Side-chain changes in a nanobody modelled against a Nocardioides helix-turn-helix protein

The starting design is a 115-residue nanobody (VHH) set against a helix-turn-helix protein from Nocardioides. All structures and binding outcomes described here are computed, not measured. Both chains are numbered sequentially, without an antibody numbering scheme.

Target: MDKADHGKRLKAAMASHGVSNEALADAIDVGKKTVYNWRAGHTMPSESDRAKLRDLLGAYDYAGDPVEAAVYRSELSEDRQHVVVGFYLRQLREQRAEEAS

Starting design: QVQLQESGGGLVQPGGSLRLSCAASGSAISDYNVGWYRQPPGKQREWVATISISGNTYYADSVKGRFAISRDNAKNTVYLQMNDLKPEDTAVYYCNANPGFDQSWGQGTQVTVSS

Folding the sequences together gives this model.
């Protein structure tokens, strides 16, 4: 996963959880500029910081699904990208639950 | 699929305490990172506190030192102990294990801090 894709996923997860840049920085004890740079795709968090991010935001940095990746590269606005990905992942989860029963 | 139900809200004077409960059914609460969120009157919902699967805890700066999140696996419940309550803590409080587009929010529990 490159820095740009990670930055988009981090933004999406923060929006879904209602976590501001300041709240996140304070919660995991990093600088506010550090969070800005992660979200902008300029830098990648360390593995120790990613563990804290996953605690707060779930597995936001999972990069395995090609449909999800394609939506994040699309012409859709960030808000609309989040809506489409959320719906897609819910449909997959429901289908997998049906197949398991 | 985990279902979560909030309870424990009420009317309390400034400086008072309340304990909110987030009772889980359908799955073990210990399998989820669980967060508390609140929506003050006329404002957007904001994150308050989270307990991770591993038991790590995280707090918004505005509640650090006053609120404590905990988990009781035997009761399948996550708690938010709220101490030294202030009028700005007035909100509907929600718990949620996976906020997102396809994750619905419950009705929440009203906390009102007023003299």
């Amino acid at each position: 996963m490159d820095k740009a894709d990670h930055g988009k996923r981090l933004k999406a997860a923060m929006a879904s959880h209602g976590v501001s840049n300041e709240a996140l920085a304070d919660a995991i004890d990093v600088g506010k500029k550090t969070v800005y740079n992660w979200r902008a795709g300029h830098t990648m968090p360390s593995e120790s910081d990613r563990a804290k991010l996953r605690d707060l935001l779930g597995a936001y940095d999972y990069a395995g699904d090609p449909v999800e990746a394609a939506v994040y590269r699309s012409e859709l606005s960030e808000d609309r990208q989040h809506v489409v990905v959320g719906f897609y992942l819910r449909q997959l989860r429901e289908q997998r639950a049906e197949e398991a029963s | 699929q985990v279902q979560l139900q909030e309870s424990g809200g009420g009317l309390v004077q400034p400086g008072g305490s309340l304990r909110l409960s987030c009772a889980a059914s359908g799955s073990a609460i210990s399998d989820y990172n669980v967060g508390w969120y609140r929506q003050p009157p006329g404002k957007q919902r904001e994150w308050v506190a989270t307990i991770s699967i591993s038991g790590n805890t995280y707090y918004a700066d505005s509640v650090k030192g006053r609120f404590a999140i905990s988990r009781d696996n035997a009761k399948n419940t996550v708690y938010l102990q709220m101490n030294d309550l202030k009028p700005e803590d007035t909100a509907v409080y929600y718990c949620n294990a996976n906020p997102g587009f396809d994750q619905s929010w419950g009705q929440g529990t009203q906390v009102t801090v007023s003299s």

The nanobody engages the target through its framework as well as its loops. Asn33 of CDR1 and Thr50, Ser52, Asn56 and Tyr58 of CDR2 gather around the target's helical Asp55 and Leu56. Framework Trp47 rests on target Val19, Ala27 and Leu56, while Tyr37 meets target His17. In CDR3, Pro99 also touches His17, and Phe101 and Asp102 reach the target's Gly86, Arg90 and Arg93.

1. Introduced together, N33S and P99L are a predicted setback for binding. The shorter Ser33 keeps a hydrogen bond to the backbone of target Asp55 but loses the one to Arg54, while position 99 leaves target His17 for Arg93. The pose shifts, and binder Trp47 loses its backbone bond to target Gly18. Neither mutation can be blamed individually.

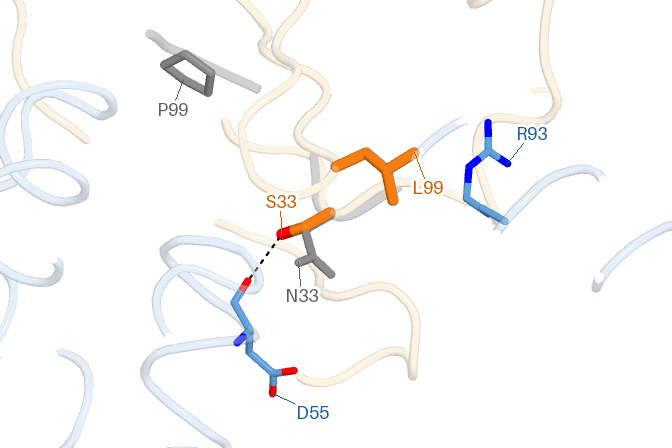
N33S and P99L near target Asp55 and Arg93, with old side chains gray, new ones orange and target residues blue. In every panel, a dashed line is a polar contact in that particular model; only those that persist from model to model count as bonds in the text.

2. After S54D and G100A, the predicted affinity is about the same. Position 54 in CDR2 gives up only a faint contact with target Asp55, and the added methyl of Ala100 merely grazes target Ser16 and His17. The starting design is retained.

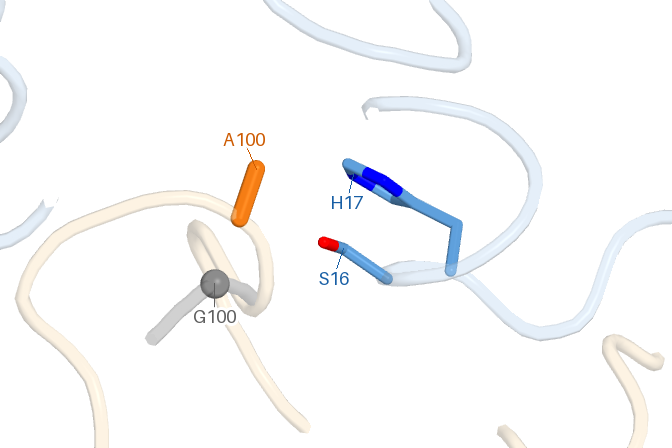
G100A beside target Ser16 and His17.

3. The Y58F, P99T mutant is expected to bind far less avidly than the best design so far. Tyr58 lies against target Ile28, Lys52, Asp55 and Leu56 and hydrogen-bonds to Asp55. Phenylalanine keeps the ring but lacks the hydroxyl, and threonine removes proline's constraint on CDR3. No reliable pose emerges, and either change could be responsible.

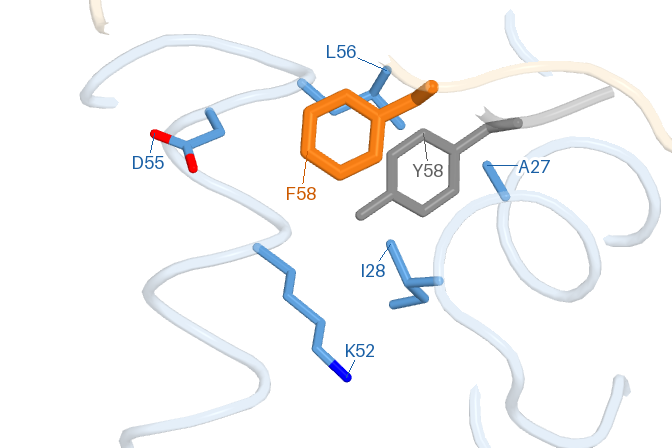
Y58F among target Ala27, Ile28, Lys52, Asp55 and Leu56.

4. With Y58L and D102I, predicted binding goes down sharply. Leucine offers neither the ring nor the hydroxyl of Tyr58, and isoleucine cannot reproduce the salt bridge from Asp102 to target Arg93. The binder again has no dependable placement, plausibly because both polar attachments are gone.

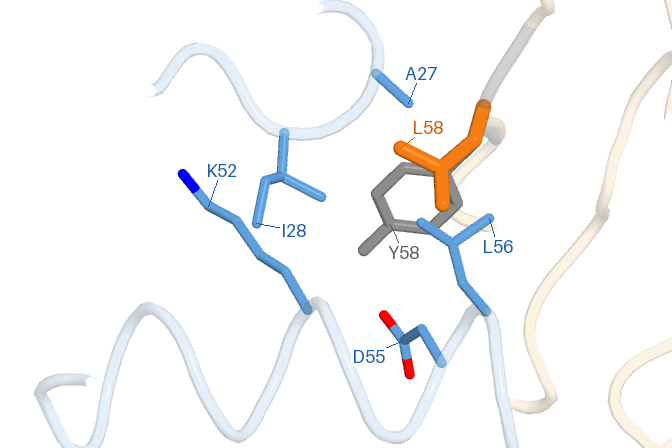
Y58L laid onto the earlier pose, with target Ile28, Lys52, Asp55 and Leu56.

5. On its own, F101G is a setback for modelled binding. The ring that rested on target Gly86 disappears, the pose moves, and Gly101 only brushes target Arg90. A helical glycine leaves room for a partner's side chain to lie close, so lost nonpolar cover is one likely cause, and a looser CDR3 another.

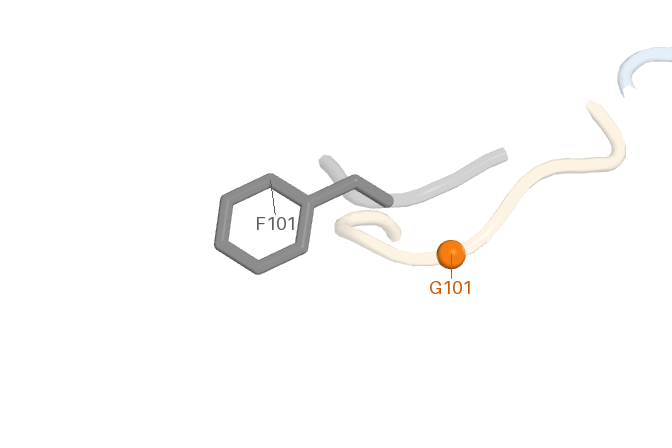
F101G, with no target residue close enough to be drawn.

6. After F101I, the computed affinity is essentially unchanged, and the starting design remains the reference. Ile101 trades the Gly86 contact for light touches on target Tyr72, His82 and Val83. Set beside the glycine variant, this suggests that hydrophobic bulk is useful here but need not be aromatic.

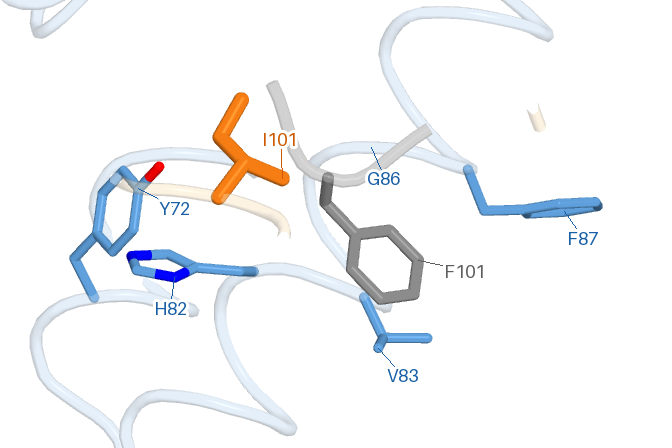
F101I near target Tyr72, His82, Val83 and Gly86.

7. The I53S, G100V, F101I mutant is predicted to bind more avidly and becomes the best design so far. Val100 packs against target Ala13 and Ser16, where glycine scarcely reached. Ile101 now lies on target Leu89 and Arg93, and binder Pro99 gains Ser16. Position 53 makes no lasting contact in either form. Since F101I alone is neutral, valine's added surface is a plausible contributor, though it is not tested separately.

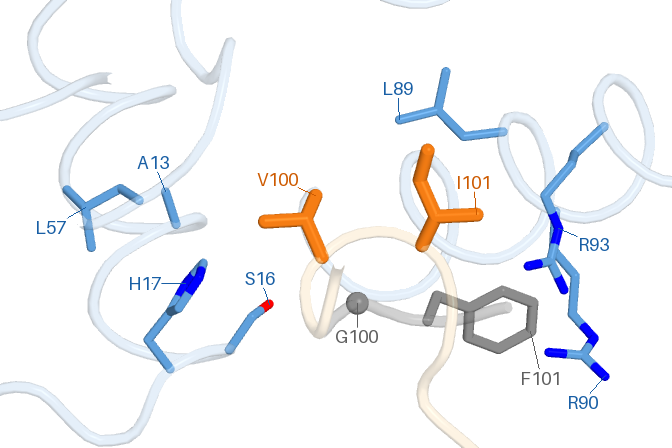
G100V and F101I with target Ala13, Ser16, Leu89 and Arg93.

8. With S54V and D102E, predicted binding goes down. Ser54 and Asp102 by now only graze target Asp55 and Arg93, respectively, and their replacements hold no stable contact, although glutamate keeps the charge. Binder Pro99 also slips off target Ser16. These small changes do not clearly explain the decline.

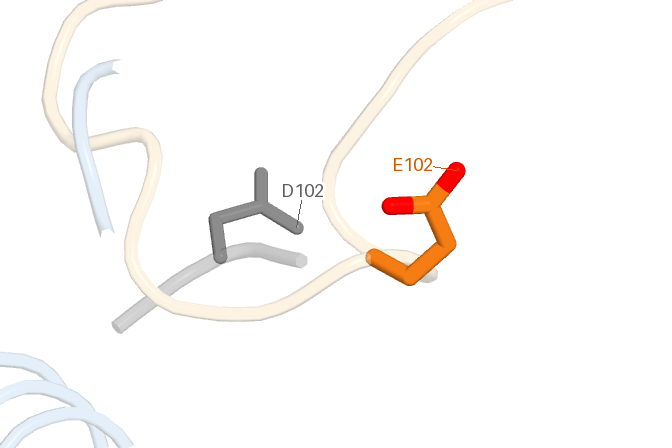
D102E, with no target residue close enough to be drawn.

9. Introduced into this binder, N33S and P99E are a large predicted setback, leaving no credible pose. Serine shortens the side chain that bonds to the backbone of target Arg54 and Asp55, while glutamate puts a charge where proline packed against target Ser16 and His17. Both variants containing Ser33 fare worse, but both also alter position 99.

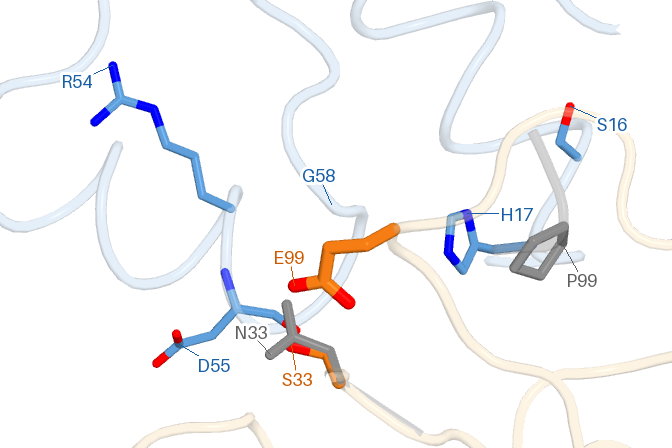
N33S and P99E laid onto the earlier pose, with target Ser16, His17, Arg54 and Asp55.

10. After S30R and N98F, the predicted affinity is higher, and both mutations are carried forward. Phe98 in CDR3 packs on target His17, whereas asparagine had no steady partner. Position 30 in CDR1 stays out of contact. As the pose shifts, binder Tyr37 bonds to the His17 backbone, Asn33 exchanges its Arg54 bond for one to Leu56, and Trp47 loses its bond to Gly18. The new ring, well suited to lying against histidine, is the likelier source of the gain.

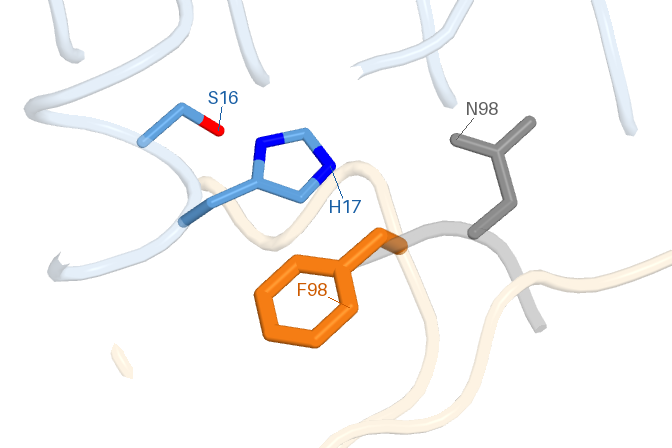
N98F beside target Ser16 and His17.

11. The F98A mutant is expected to bind less avidly than the best design so far. Alanine still touches target His17, and binder residues 99 and 100 gain backbone hydrogen bonds to target Arg90 and Ser16, respectively. These apparently do not compensate for the ring. This single mutation supports a contribution from Phe98 itself.

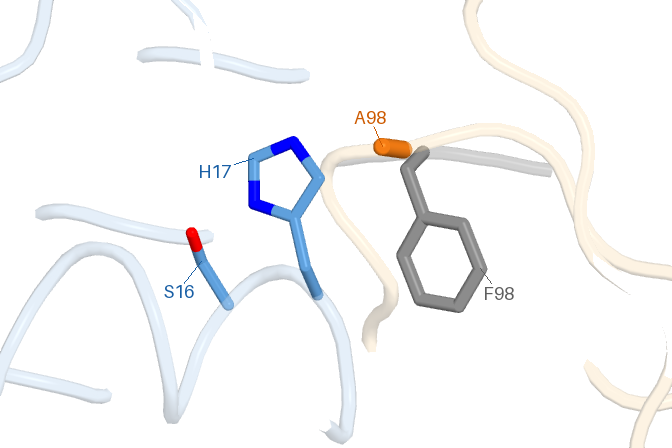
F98A beside target Ser16 and His17.

12. With S52T and Y59R, modelled binding goes down. Thr52 preserves serine's hydrogen bond and packing with target Asp55. Arg59 in CDR2 loses tyrosine's faint touch on target Asp26, and binder Lys64 loses its bond to that residue's backbone. A disturbance at this edge may be the cause, but the extra methyl at 52 cannot be excluded.

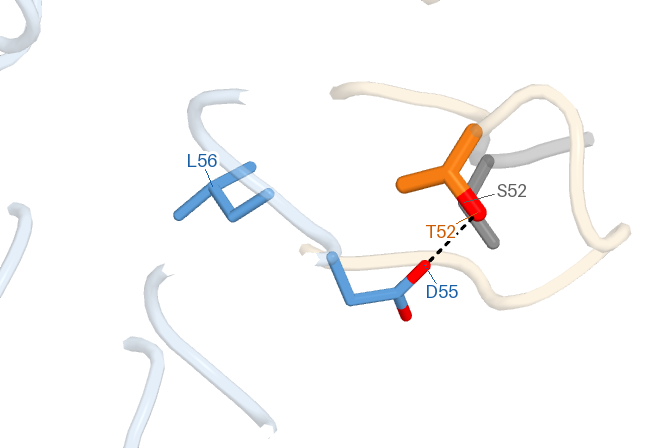
S52T next to target Asp55 and Leu56.

13. Together, Y58N and F98S are a severe setback for predicted binding, and no pose is trustworthy. Small polar side chains replace the rings that covered target Leu56 and its neighbours on one side and His17 on the other. Asparagine can form hydrogen bonds, but presumably lacks tyrosine's reach and packing surface.

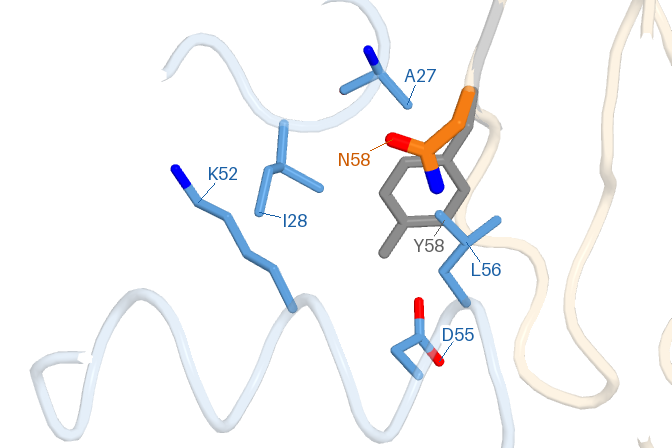
Y58N laid onto the earlier pose, with target Ala27, Ile28, Asp55 and Leu56.

14. After R30S, S53I and F98G, the computed affinity is much lower. The first two mutations restore starting residues at positions without steady contacts. Gly98 hardly touches target His17 or Arg93, although binder Val100 picks up contacts with Ser16 and His17. Loss of the ring is the likeliest explanation, in keeping with F98A.

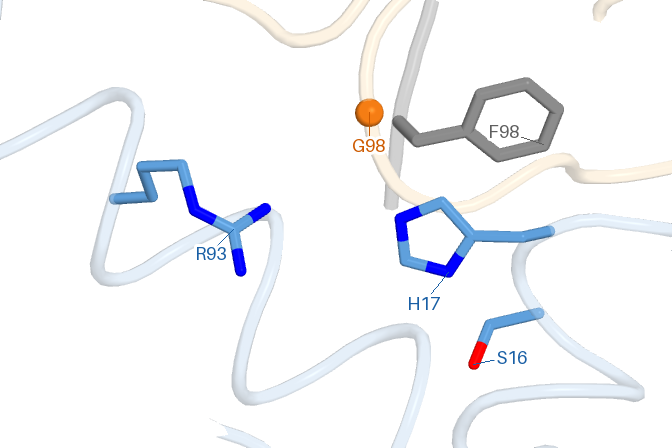
F98G with target Ser16, His17 and Arg93.

15. The S52Y mutant is predicted to bind far less avidly than the best design so far. Ser52 sits against target Asp55 and hydrogen-bonds to it, whereas with tyrosine no convincing pose is found. The large ring probably cannot fit so close to the target helix.

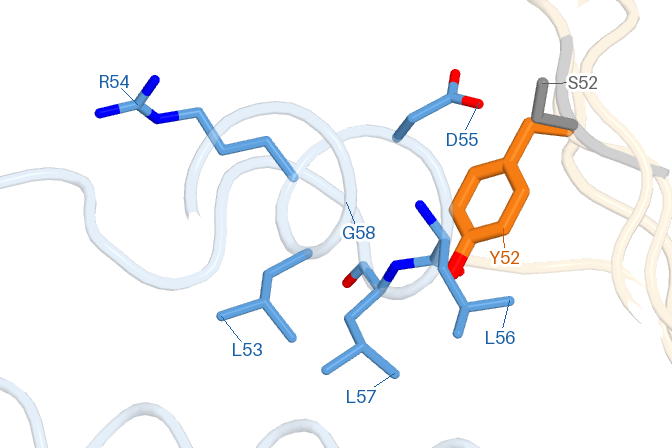
S52Y laid onto the earlier pose, with target Arg54, Asp55 and Leu56.

16. With P99L, predicted binding goes up, and the mutation is kept. Pro99 had no stable contact left, whereas Leu99 forms a backbone hydrogen bond with Ala59 in a target loop. Leucine has the amide hydrogen that proline lacks and permits other loop conformations, so the benefit may come from the main chain. The pose shifts, binder Asn33 regains its Arg54 bond and Asp55 packing, and Tyr37 now bonds to the His17 side chain. The same mutation fared worse in variant 1, where it accompanied N33S and a different CDR3.

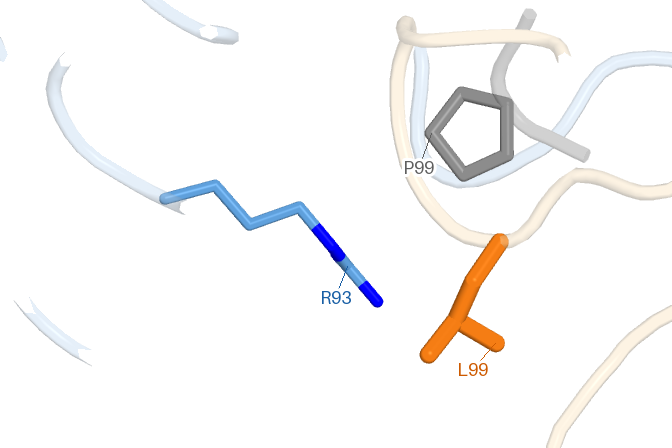
P99L with target Arg93.

Variant 16 is the best design overall, with a confidently modelled interface and far better predicted binding than the start. It carries S30R, I53S, N98F, P99L, G100V and F101I.

Final design: QVQLQESGGGLVQPGGSLRLSCAASGSAIRDYNVGWYRQPPGKQREWVATISSSGNTYYADSVKGRFAISRDNAKNTVYLQMNDLKPEDTAVYYCNAFLVIDQSWGQGTQVTVSS

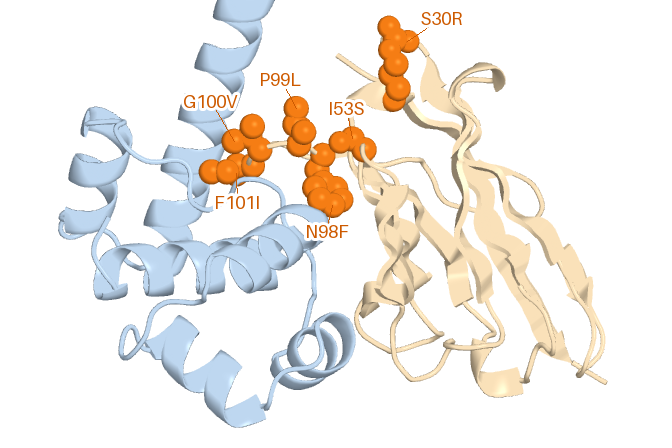
The final complex, with the target pale blue, the binder pale orange and side chains that differ from the start as orange spheres.

The predictions favor a binder that holds two neighbouring parts of the target. Around target Asp55 and Leu56, they favor small polar side chains, namely Asn33, Ser52 and Asn56, together with the packing of Trp47 and the ring and hydroxyl of Tyr58. Every variant replacing Tyr58 loses its pose, though each includes a second mutation.

At target His17, they favor a large hydrophobic ring at binder position 98, which in the final model also covers Leu56, Leu57 and Gly58, with Tyr37 and Gln103 supplying hydrogen bonds to the histidine. Leu99 and Val100 bond through their backbones to target Ala59, and the valine also packs on Tyr62. The changes to avoid are a bulky residue at 52, a small one at 98, the replacement of Tyr58 and, at least in the starting design, glycine at 101.